# Fitting a minibinder to an archaeal N-acetyltransferase

A surface that mixes nonpolar, aromatic and charged side chains poses a chemical problem: a binder must cover the oily groups without stranding the polar ones, which give up their hydrogen bonds to water when buried. The site considered here, on an N-acetyltransferase from Archaea, offered such a mixture across its strands, loops and a stretch of helix. All structures and outcomes below were computed, so experiments might tell a different story.

Target sequence: MNLNWVIGLAPKDLDPLWSQAVIDLFMTETKEKYLTSTLRSLPVEPWAANLFLVDGTGPENLQGLMWTSKLSPEIIRVVAFVIRSELQGNGWGSQCWGHFVTAAKQSGFSMVQLEVRSENTRAIEFYKRRGLEVITQIKGYYKSGLGLMMRGPI

Starting binder, 74 residues: RKKLFLEFDDDDDDAIIEFARQLLEDNDNDTLDDDELYEIYKEVKKEYKKDSDLSPAQIYDYLYQRVMAILSQL

This is the structural model for those sequences.
Amino acid sequence: MNLNWVIGLAPKDLDPLWSQAVIDLFMTETKEKYLTSTLRSLPVEPWAANLFLVDGTGPENLQGLMWTSKLSPEIIRVVAFVIRSELQGNGWGSQCWGHFVTAAKQSGFSMVQLEVRSENTRAIEFYKRRGLEVITQIKGYYKSGLGLMMRGPI
Amino acid sequence: RKKLFLEFDDDDDDAIIEFARQLLEDNDNDTLDDDELYEIYKEVKKEYKKDSDLSPAQIYDYLYQRVMAILSQL
Repeated sequence: MNLNWVIGLAPKDLDPLWSQAVIDLFMTETKEKYLTSTLRSLPVEPWAANLFLVDGTGPENLQGLMWTSKLSPEIIRVVAFVIRSELQGNGWGSQCWGHFVTAAKQSGFSMVQLEVRSENTRAIEFYKRRGLEVITQIKGYYKSGLGLMMRGPI
Repeated sequence: RKKLFLEFDDDDDDAIIEFARQLLEDNDNDTLDDDELYEIYKEVKKEYKKDSDLSPAQIYDYLYQRVMAILSQL
């Protein structure tokens, strides 16, 4: 297995096989159901901080992704950040974050914002170690329950 | 520092509008008021309602996209 983070496709550039691979990844890891049309409509433009974790060239090799979007001139939003559960705890998230921070700083961003399920304690601790703090709590934001909005410097 | 606690239910649009208001504040923009945000939100819900079972988080992603597109044109 030769896993690497590579610059990934934006939602609107996915073909049907890639779209299905991403939909399946989201369902397995986050329980968020997407149809192809709603996936392709996500507010993510092509750029260097959209990252796919792959161990090959085809959609069957997709193991994780990060999609990001501009929230304001100073704040970048992480729209999705998913890694297959069997690969978690091996540094792949930290490596992705490093690539993301480098690209975001080069583009002039100084802050990051994201939303996370309150029960996802691993992700919350990951973000806290990177300086993010909870700024808003939202009951019902996710179908599973309470969402947390976190923000911090990059 | 503002701490915000929001609740969503089937008929409660206020939390999503509050997110859009925060987006305008983060962009130092006062060109859209609450009535205009609500109208944009209604258009977004209508456009994507046929995809049933959308979560508030998913609806917010599309509202966010629509608002950012409007701001970029101004």

Each step made one or more replacements in the binder and compared the variant with the reference, meaning the best design up to that point. The first reference was the starting binder, which could not be placed on the target with confidence.

## Step 1: D51→H + Q58→N

With D51→H + Q58→N, predicted binding to the target dropped. The first replacement removed a negative charge from a binder loop, and the second shortened an amide side chain in helix 3 by one methylene. Neither design had a reliable binding geometry, so no contact could explain the decline. Both replacements were discarded.

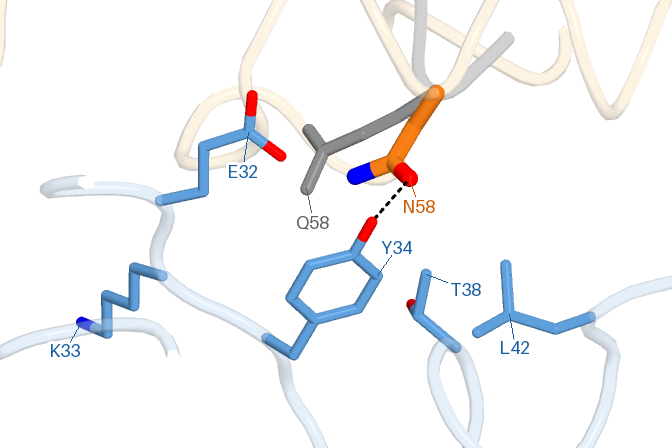
Q58→N is shown with target E32, K33, Y34, T38 and L42, with the old side chain gray, the new one orange and target residues blue, as in all the close-ups. The close-ups each come from a single predicted structure, whose polar contacts are dashed; some don't hold up in repeat predictions, and the text doesn't count them.

## Step 2: S55→T

Next to the reference, the S55→T variant was predicted to bind worse. Threonine kept the hydroxyl of this loop serine but added a methyl group close to the backbone. Branching there can restrict a loop, although with both placements uncertain, that remained a conjecture. S55 stayed.

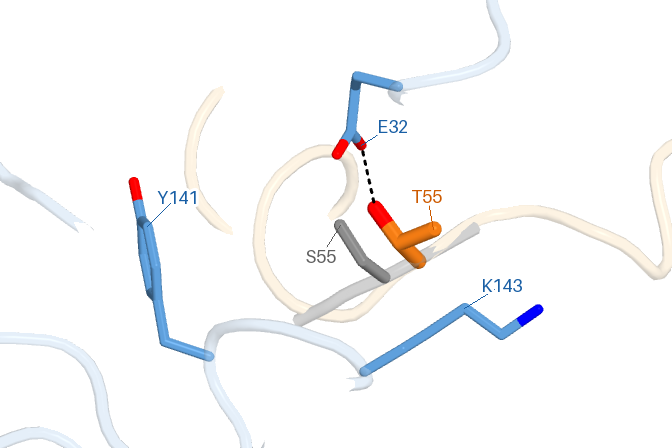
S55→T is shown with target E32, Y141 and K143.

## Step 3: L6→D + D26→W

The computed outcome of L6→D + D26→W was flat for binding. Strand 1 exchanged a nonpolar side chain for an acid, while helix 1 exchanged an acid for a large aromatic ring. A tie between two poorly placed designs said little about what either position could tolerate. The reference was unchanged.

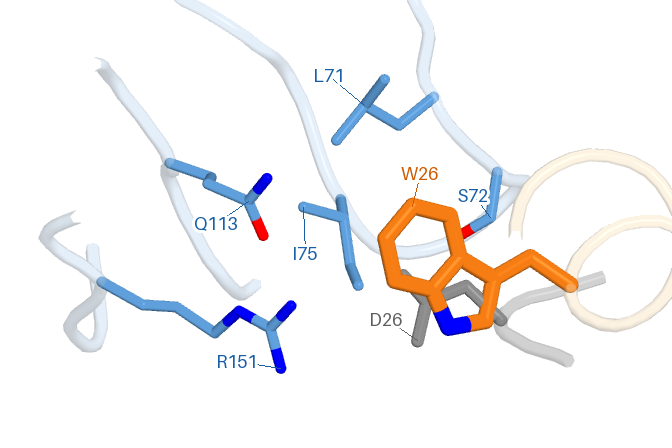
D26→W is shown with target L71, S72, I75, Q113 and R151.

## Step 4: D51→F

D51→F was predicted to lower affinity. A hydrophobic ring took the place of the loop carboxylate, and no dependable interface emerged. Both designs lacking D51 had fared worse, perhaps because aspartate suited the loop itself, and it was retained.

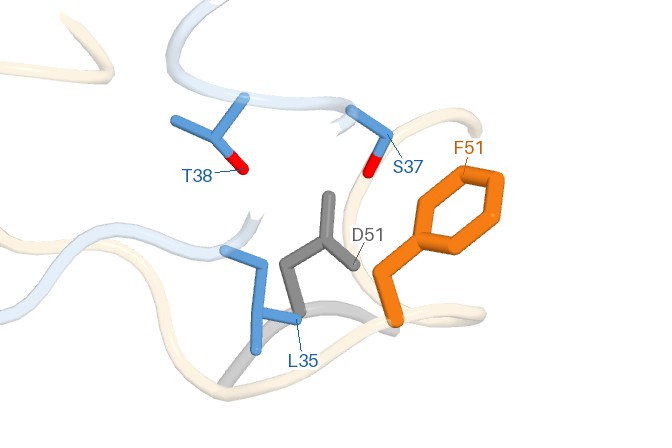
D51→F is shown with target L35, S37 and T38.

## Step 5: Y48→N

Against the target, Y48→N performed worse than the reference in the model. Asparagine removed the aromatic ring from this helix 2 position and is generally a poor helix former. Either property might have mattered, but there were no trustworthy contacts to consult. The replacement was dropped.

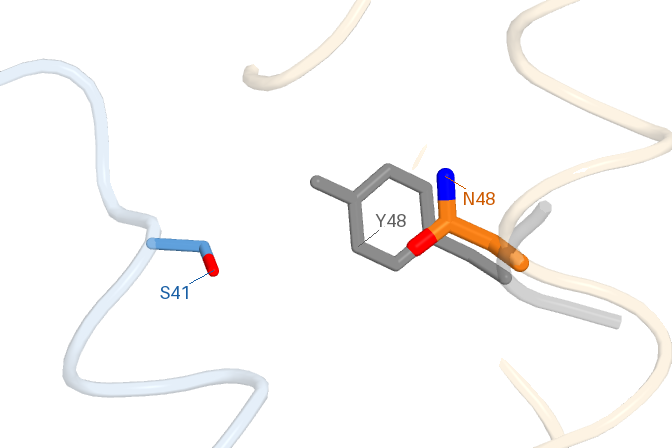
Y48→N is shown with target S41.

## Step 6: L4→R + L6→Q

With L4→R + L6→Q, modelled binding held steady. Two leucines in strand 1 gave way to long polar side chains, one positively charged. The binder's position on the target remained unresolved, and neither replacement was kept.

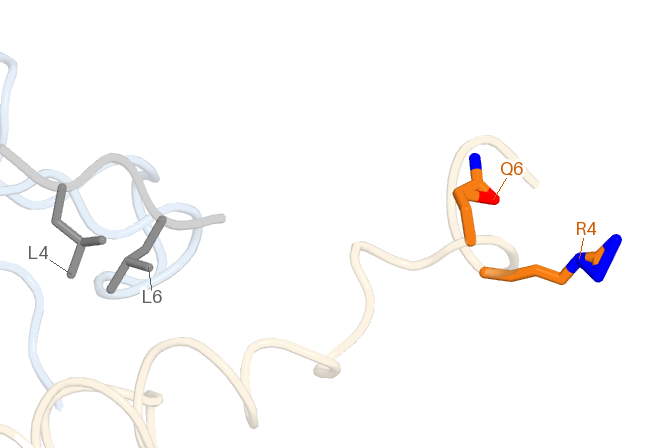
L4→R + L6→Q is shown with the old binder superimposed on the new pose and no target residue near enough to draw.

## Step 7: Y62→R

The Y62→R variant was predicted to bind about as well as the reference. A flexible cation replaced an aromatic ring in helix 3, again without a well-defined complex in which to judge it. The starting binder remained the reference.

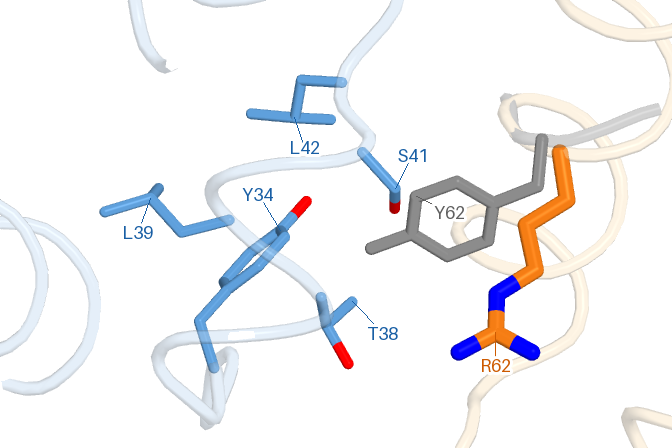
Y62→R is shown with target Y34, T38, L39, S41 and L42.

## Step 8: Y48→F + P56→M

The computed outcome of Y48→F + P56→M was positive for binding, and the binder now took up a well-defined position. F48, which kept the helix 2 ring but lacked its hydroxyl, rested against target T38. M56 in helix 3 lay against target Y141, and the two backbones formed a hydrogen bond.

Proline has no amide hydrogen and constrains the chain, so methionine may have let the start of helix 3 fit the target loop while supplying a flexible nonpolar side chain. Phenylalanine, for its part, could be buried without desolvating a hydroxyl. Neither replacement was tested alone, so the gain belonged to the pair. This variant became the reference.

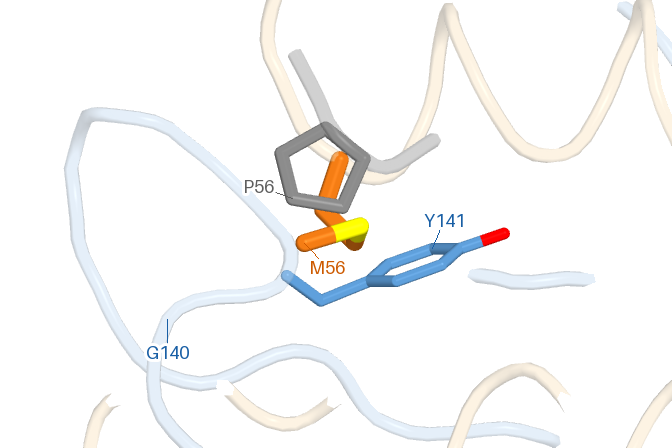
P56→M is shown with target G140 and Y141.

## Step 9: L6→Y + D10→Q

L6→Y + D10→Q was predicted to preserve affinity. In strand 1, L6 had leaned on target T136, whereas tyrosine only grazed target Q137 and I138. Loop position 10 made no persistent target contact as either acid or amide. The larger ring seemed to be tolerated without finding a snug fit, and the reference stood.

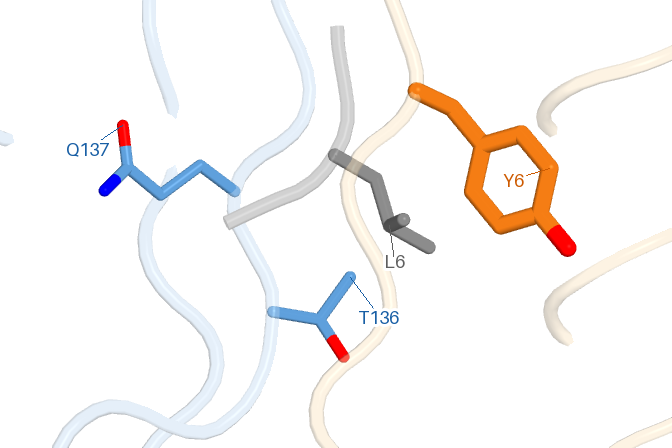
L6→Y is shown with target T136 and Q137.

## Step 10: S55→T

Tried on the new reference, S55→T performed worse in the prediction. S55 had sat against target K143, just ahead of the binder's M56, but the threonine variant could no longer be placed reliably. The same lone replacement had now been unfavorable in two backgrounds, suggesting that this loop position accommodated branching poorly. Serine was kept.

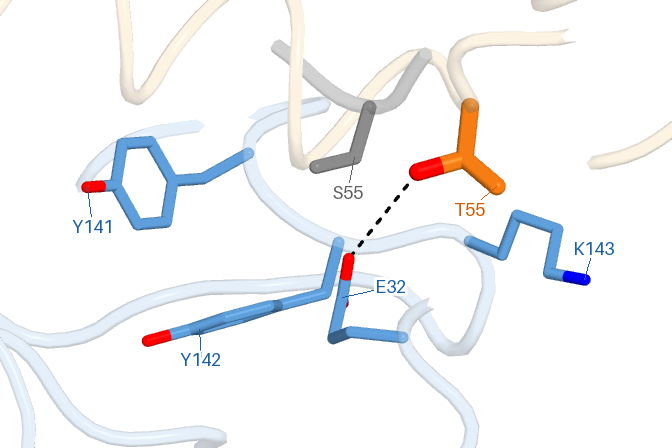
S55→T is shown with target E32, Y141, Y142 and K143.

## Step 11: L6→T + N27→I

With L6→T + N27→I, predicted binding fell sharply. L6 had contacted target T136, while N27 in helix 1 had hydrogen-bonded to the backbone of target L71 and touched target S72. The variant had no dependable placement. Isoleucine cannot make a side-chain hydrogen bond, and threonine offers less nonpolar surface than leucine, so either could have contributed. Both were discarded.

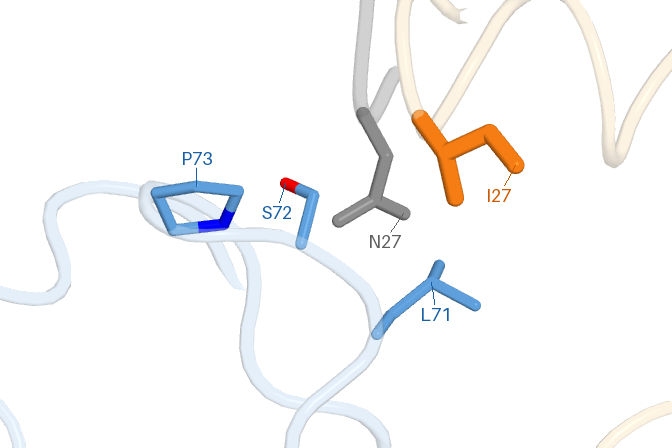
N27→I is shown with target L71, S72 and P73.

## Step 12: M56→F + Y60→Q

Next to the reference, M56→F + Y60→Q was predicted to bind far worse. In helix 3, M56 had met target Y141 through both packing and a backbone hydrogen bond, and Y60 had lain against target R77. The defined arrangement was lost in the variant. Phenylalanine may have been too rigid for the space methionine filled, or glutamine may have lacked the broad face that tyrosine offered to arginine. The reference was retained.

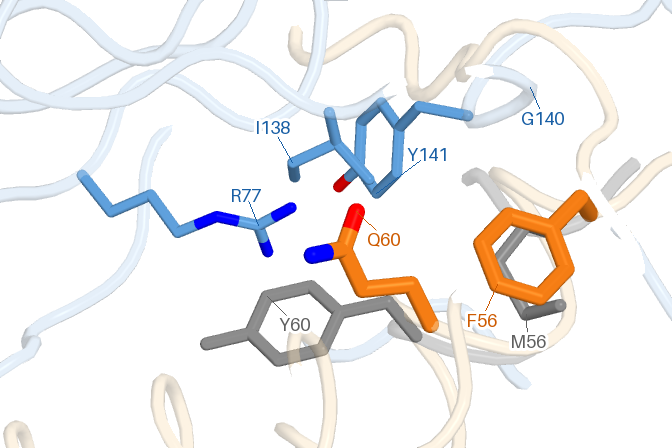
M56→F + Y60→Q is shown superimposed on the earlier design's pose, with target R77, I138, G140 and Y141.

## Step 13: L6→A + Q65→H

The computed outcome of L6→A + Q65→H was strongly negative for binding. L6 had rested on target T136 and Q65, in helix 3, on target P43; afterward the binder's placement was uncertain. Alanine removed most of the leucine side chain, and histidine put a stiff ring in place of a flexible chain. Their effects could not be separated, and neither was carried forward.

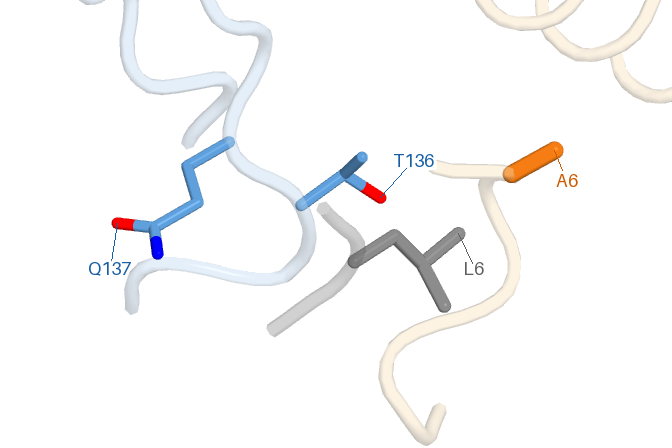
L6→A is shown superimposed on the earlier design's pose, with target T136 and Q137.

## Step 14: Q65→K

Q65→K was predicted to enhance affinity. Lysine preserved the packing of glutamine against target P43 and added a hydrogen bond to the backbone of target S41. Its methylene chain could cover the proline while its amino group reached a carbonyl, a plausible reason for the gain. No salt bridge appeared at this position. K65 entered the reference, with the credit belonging to this single replacement.

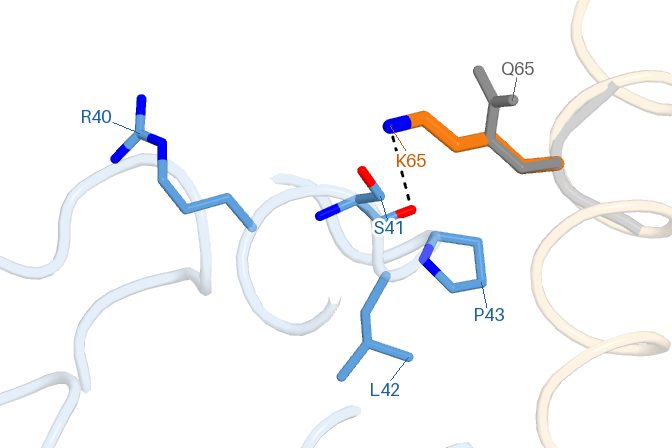
Q65→K is shown with target R40, S41, L42 and P43.

## Step 15: R1→M + F19→I

Against the target, R1→M + F19→I performed better than the reference in the model. R1, in the terminal loop, had found no lasting partner, whereas M1 settled against target I135 and R151. An uncharged chain presumably suited the nonpolar isoleucine and avoided repelling the arginine.

In helix 1, F19 had touched target T136, I138, Y141 and M149, but I19 touched only I138. The design thus improved even as one position lost contacts. The smaller side chain may have let neighboring residues sit closer, or M1 may have outweighed a loss. Both replacements entered the reference.

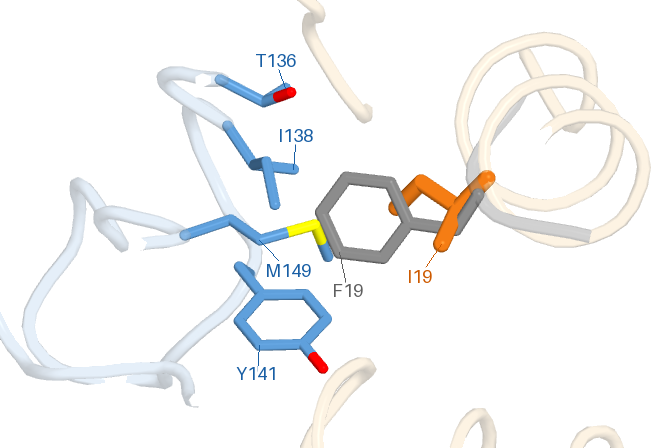
F19→I is shown with target T136, I138, Y141 and M149.

## Step 16: L6→I + L23→F

With L6→I + L23→F, modelled binding dropped steeply. In the current reference, L6 contacted target T136 and I138, and its backbone paired with target Q137 and K139. Isoleucine kept the T136 contact and the Q137 hydrogen bond but lost I138 and K139. In helix 1, F23 met target L71 as leucine had.

Elsewhere, binder D26 lost its packing on target L71, and binder Q58 its packing on target E32. Binder D61 also moved away from the like charge of target E115, but that relief evidently did not compensate. Such scattered changes suggested that altered branching, added bulk or both had shifted the binder. The leucines stayed.

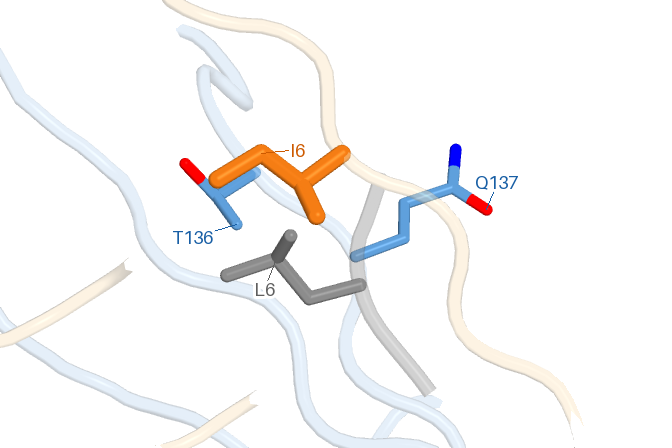
L6→I is shown with target T136 and Q137, with the old binder superimposed on the new pose.

## Step 17: N27→S + A57→N

The N27→S + A57→N variant was predicted to bind far worse than the reference. S27 kept the hydrogen bond to the backbone of target L71 but no longer touched target S72. In helix 3, N57 retained alanine's backbone bond to target Y141 and its packing on target Y141 and Y142, and added a hydrogen bond to target E32.

However, binder M56 lost its backbone bond to target Y141, while binder D26 and F48 lost their packing on target L71 and S41, respectively. The larger residue at 57 may have displaced the helix, or the smaller one at 27 may have loosened the other side of the interface. A new hydrogen bond was no guarantee of a better fit, and the pair was discarded.

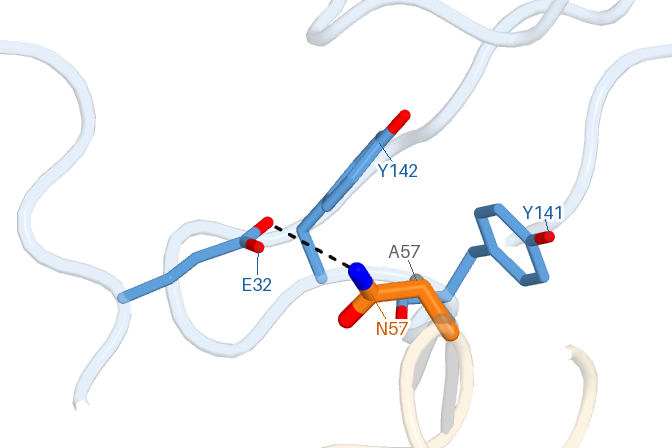
A57→N is shown with target E32, Y141 and Y142.

## Step 18: K3→I + D53→E

The computed outcome of K3→I + D53→E was essentially neutral for binding. K3, just before strand 1, had only brushed target I135; isoleucine lay against target Q137, and binder L4 gained a contact with target T136. Loop residue 53 hydrogen-bonded to target K143 through its own backbone in both designs, which may explain why a longer acid was tolerated. The extra packing brought no clear benefit, and the reference stood.

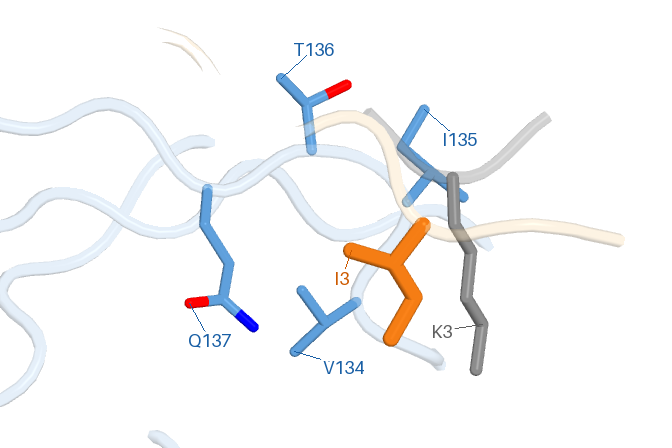
K3→I is shown with target V134, I135, T136 and Q137.

## The resulting design

The best design overall came from step 15 and carried R1→M + F19→I + Y48→F + P56→M + Q65→K. It was predicted to bind far better than the starting binder, through a confidently modelled interface.

Final sequence: MKKLFLEFDDDDDDAIIEIARQLLEDNDNDTLDDDELYEIYKEVKKEFKKDSDLSMAQIYDYLYKRVMAILSQL

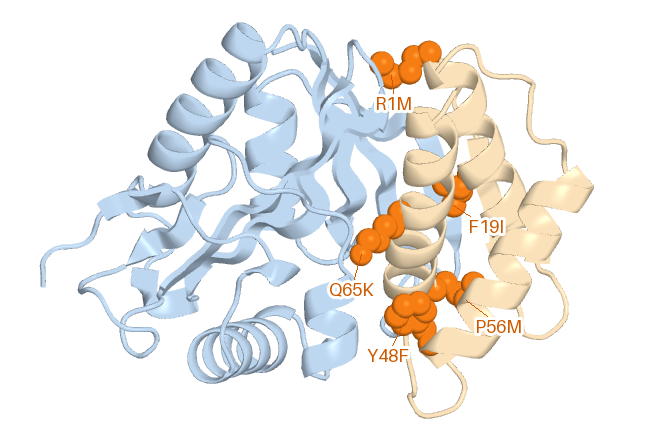
The whole final complex is shown with the target pale blue, the binder pale orange and side chains that differ from the start as orange spheres.

## What this target asks of a binder

The predictions favored a binder that paired a strand with the target's backbone and covered the neighboring surface with helices. Binder L4, L6 and F8 made backbone hydrogen bonds along target Q137 to K139, with the nonpolar L6, F8 and I19 gathered around target I138. Uncharged M1 covered target I135 and R151. Binder L23 and M68 gave target L71 nonpolar partners, while D26 formed a salt bridge with target R151 and the N27 amide bonded to the target backbone.

Helix 3 carried much of the rest. The favored design had flexible M56 and small A57 against target Y141, preceded by unbranched S55. It used aromatic Y60 and acidic D61 at target R77, and tyrosines at 62 and 64 for both packing and hydrogen bonding. Position 65 favored lysine, a long donor able to lie on target P43 and reach the backbone of target S41, a residue also covered by the ring of binder F48. Several of these residues were never varied, so their roles rested on modelled contacts alone.

The predictions argued most directly against threonine at 55 and, in designs with uncertain placement, against asparagine at 48 and phenylalanine at 51. Paired replacements gave more tentative warnings against shrinking or β-branching L6, adding bulk at 23, 56 or 57, putting histidine at 65, and giving up N27 or Y60. Overall, they favored side chains that preserved the backbone pairing and surrounding fit over those that merely added a local contact.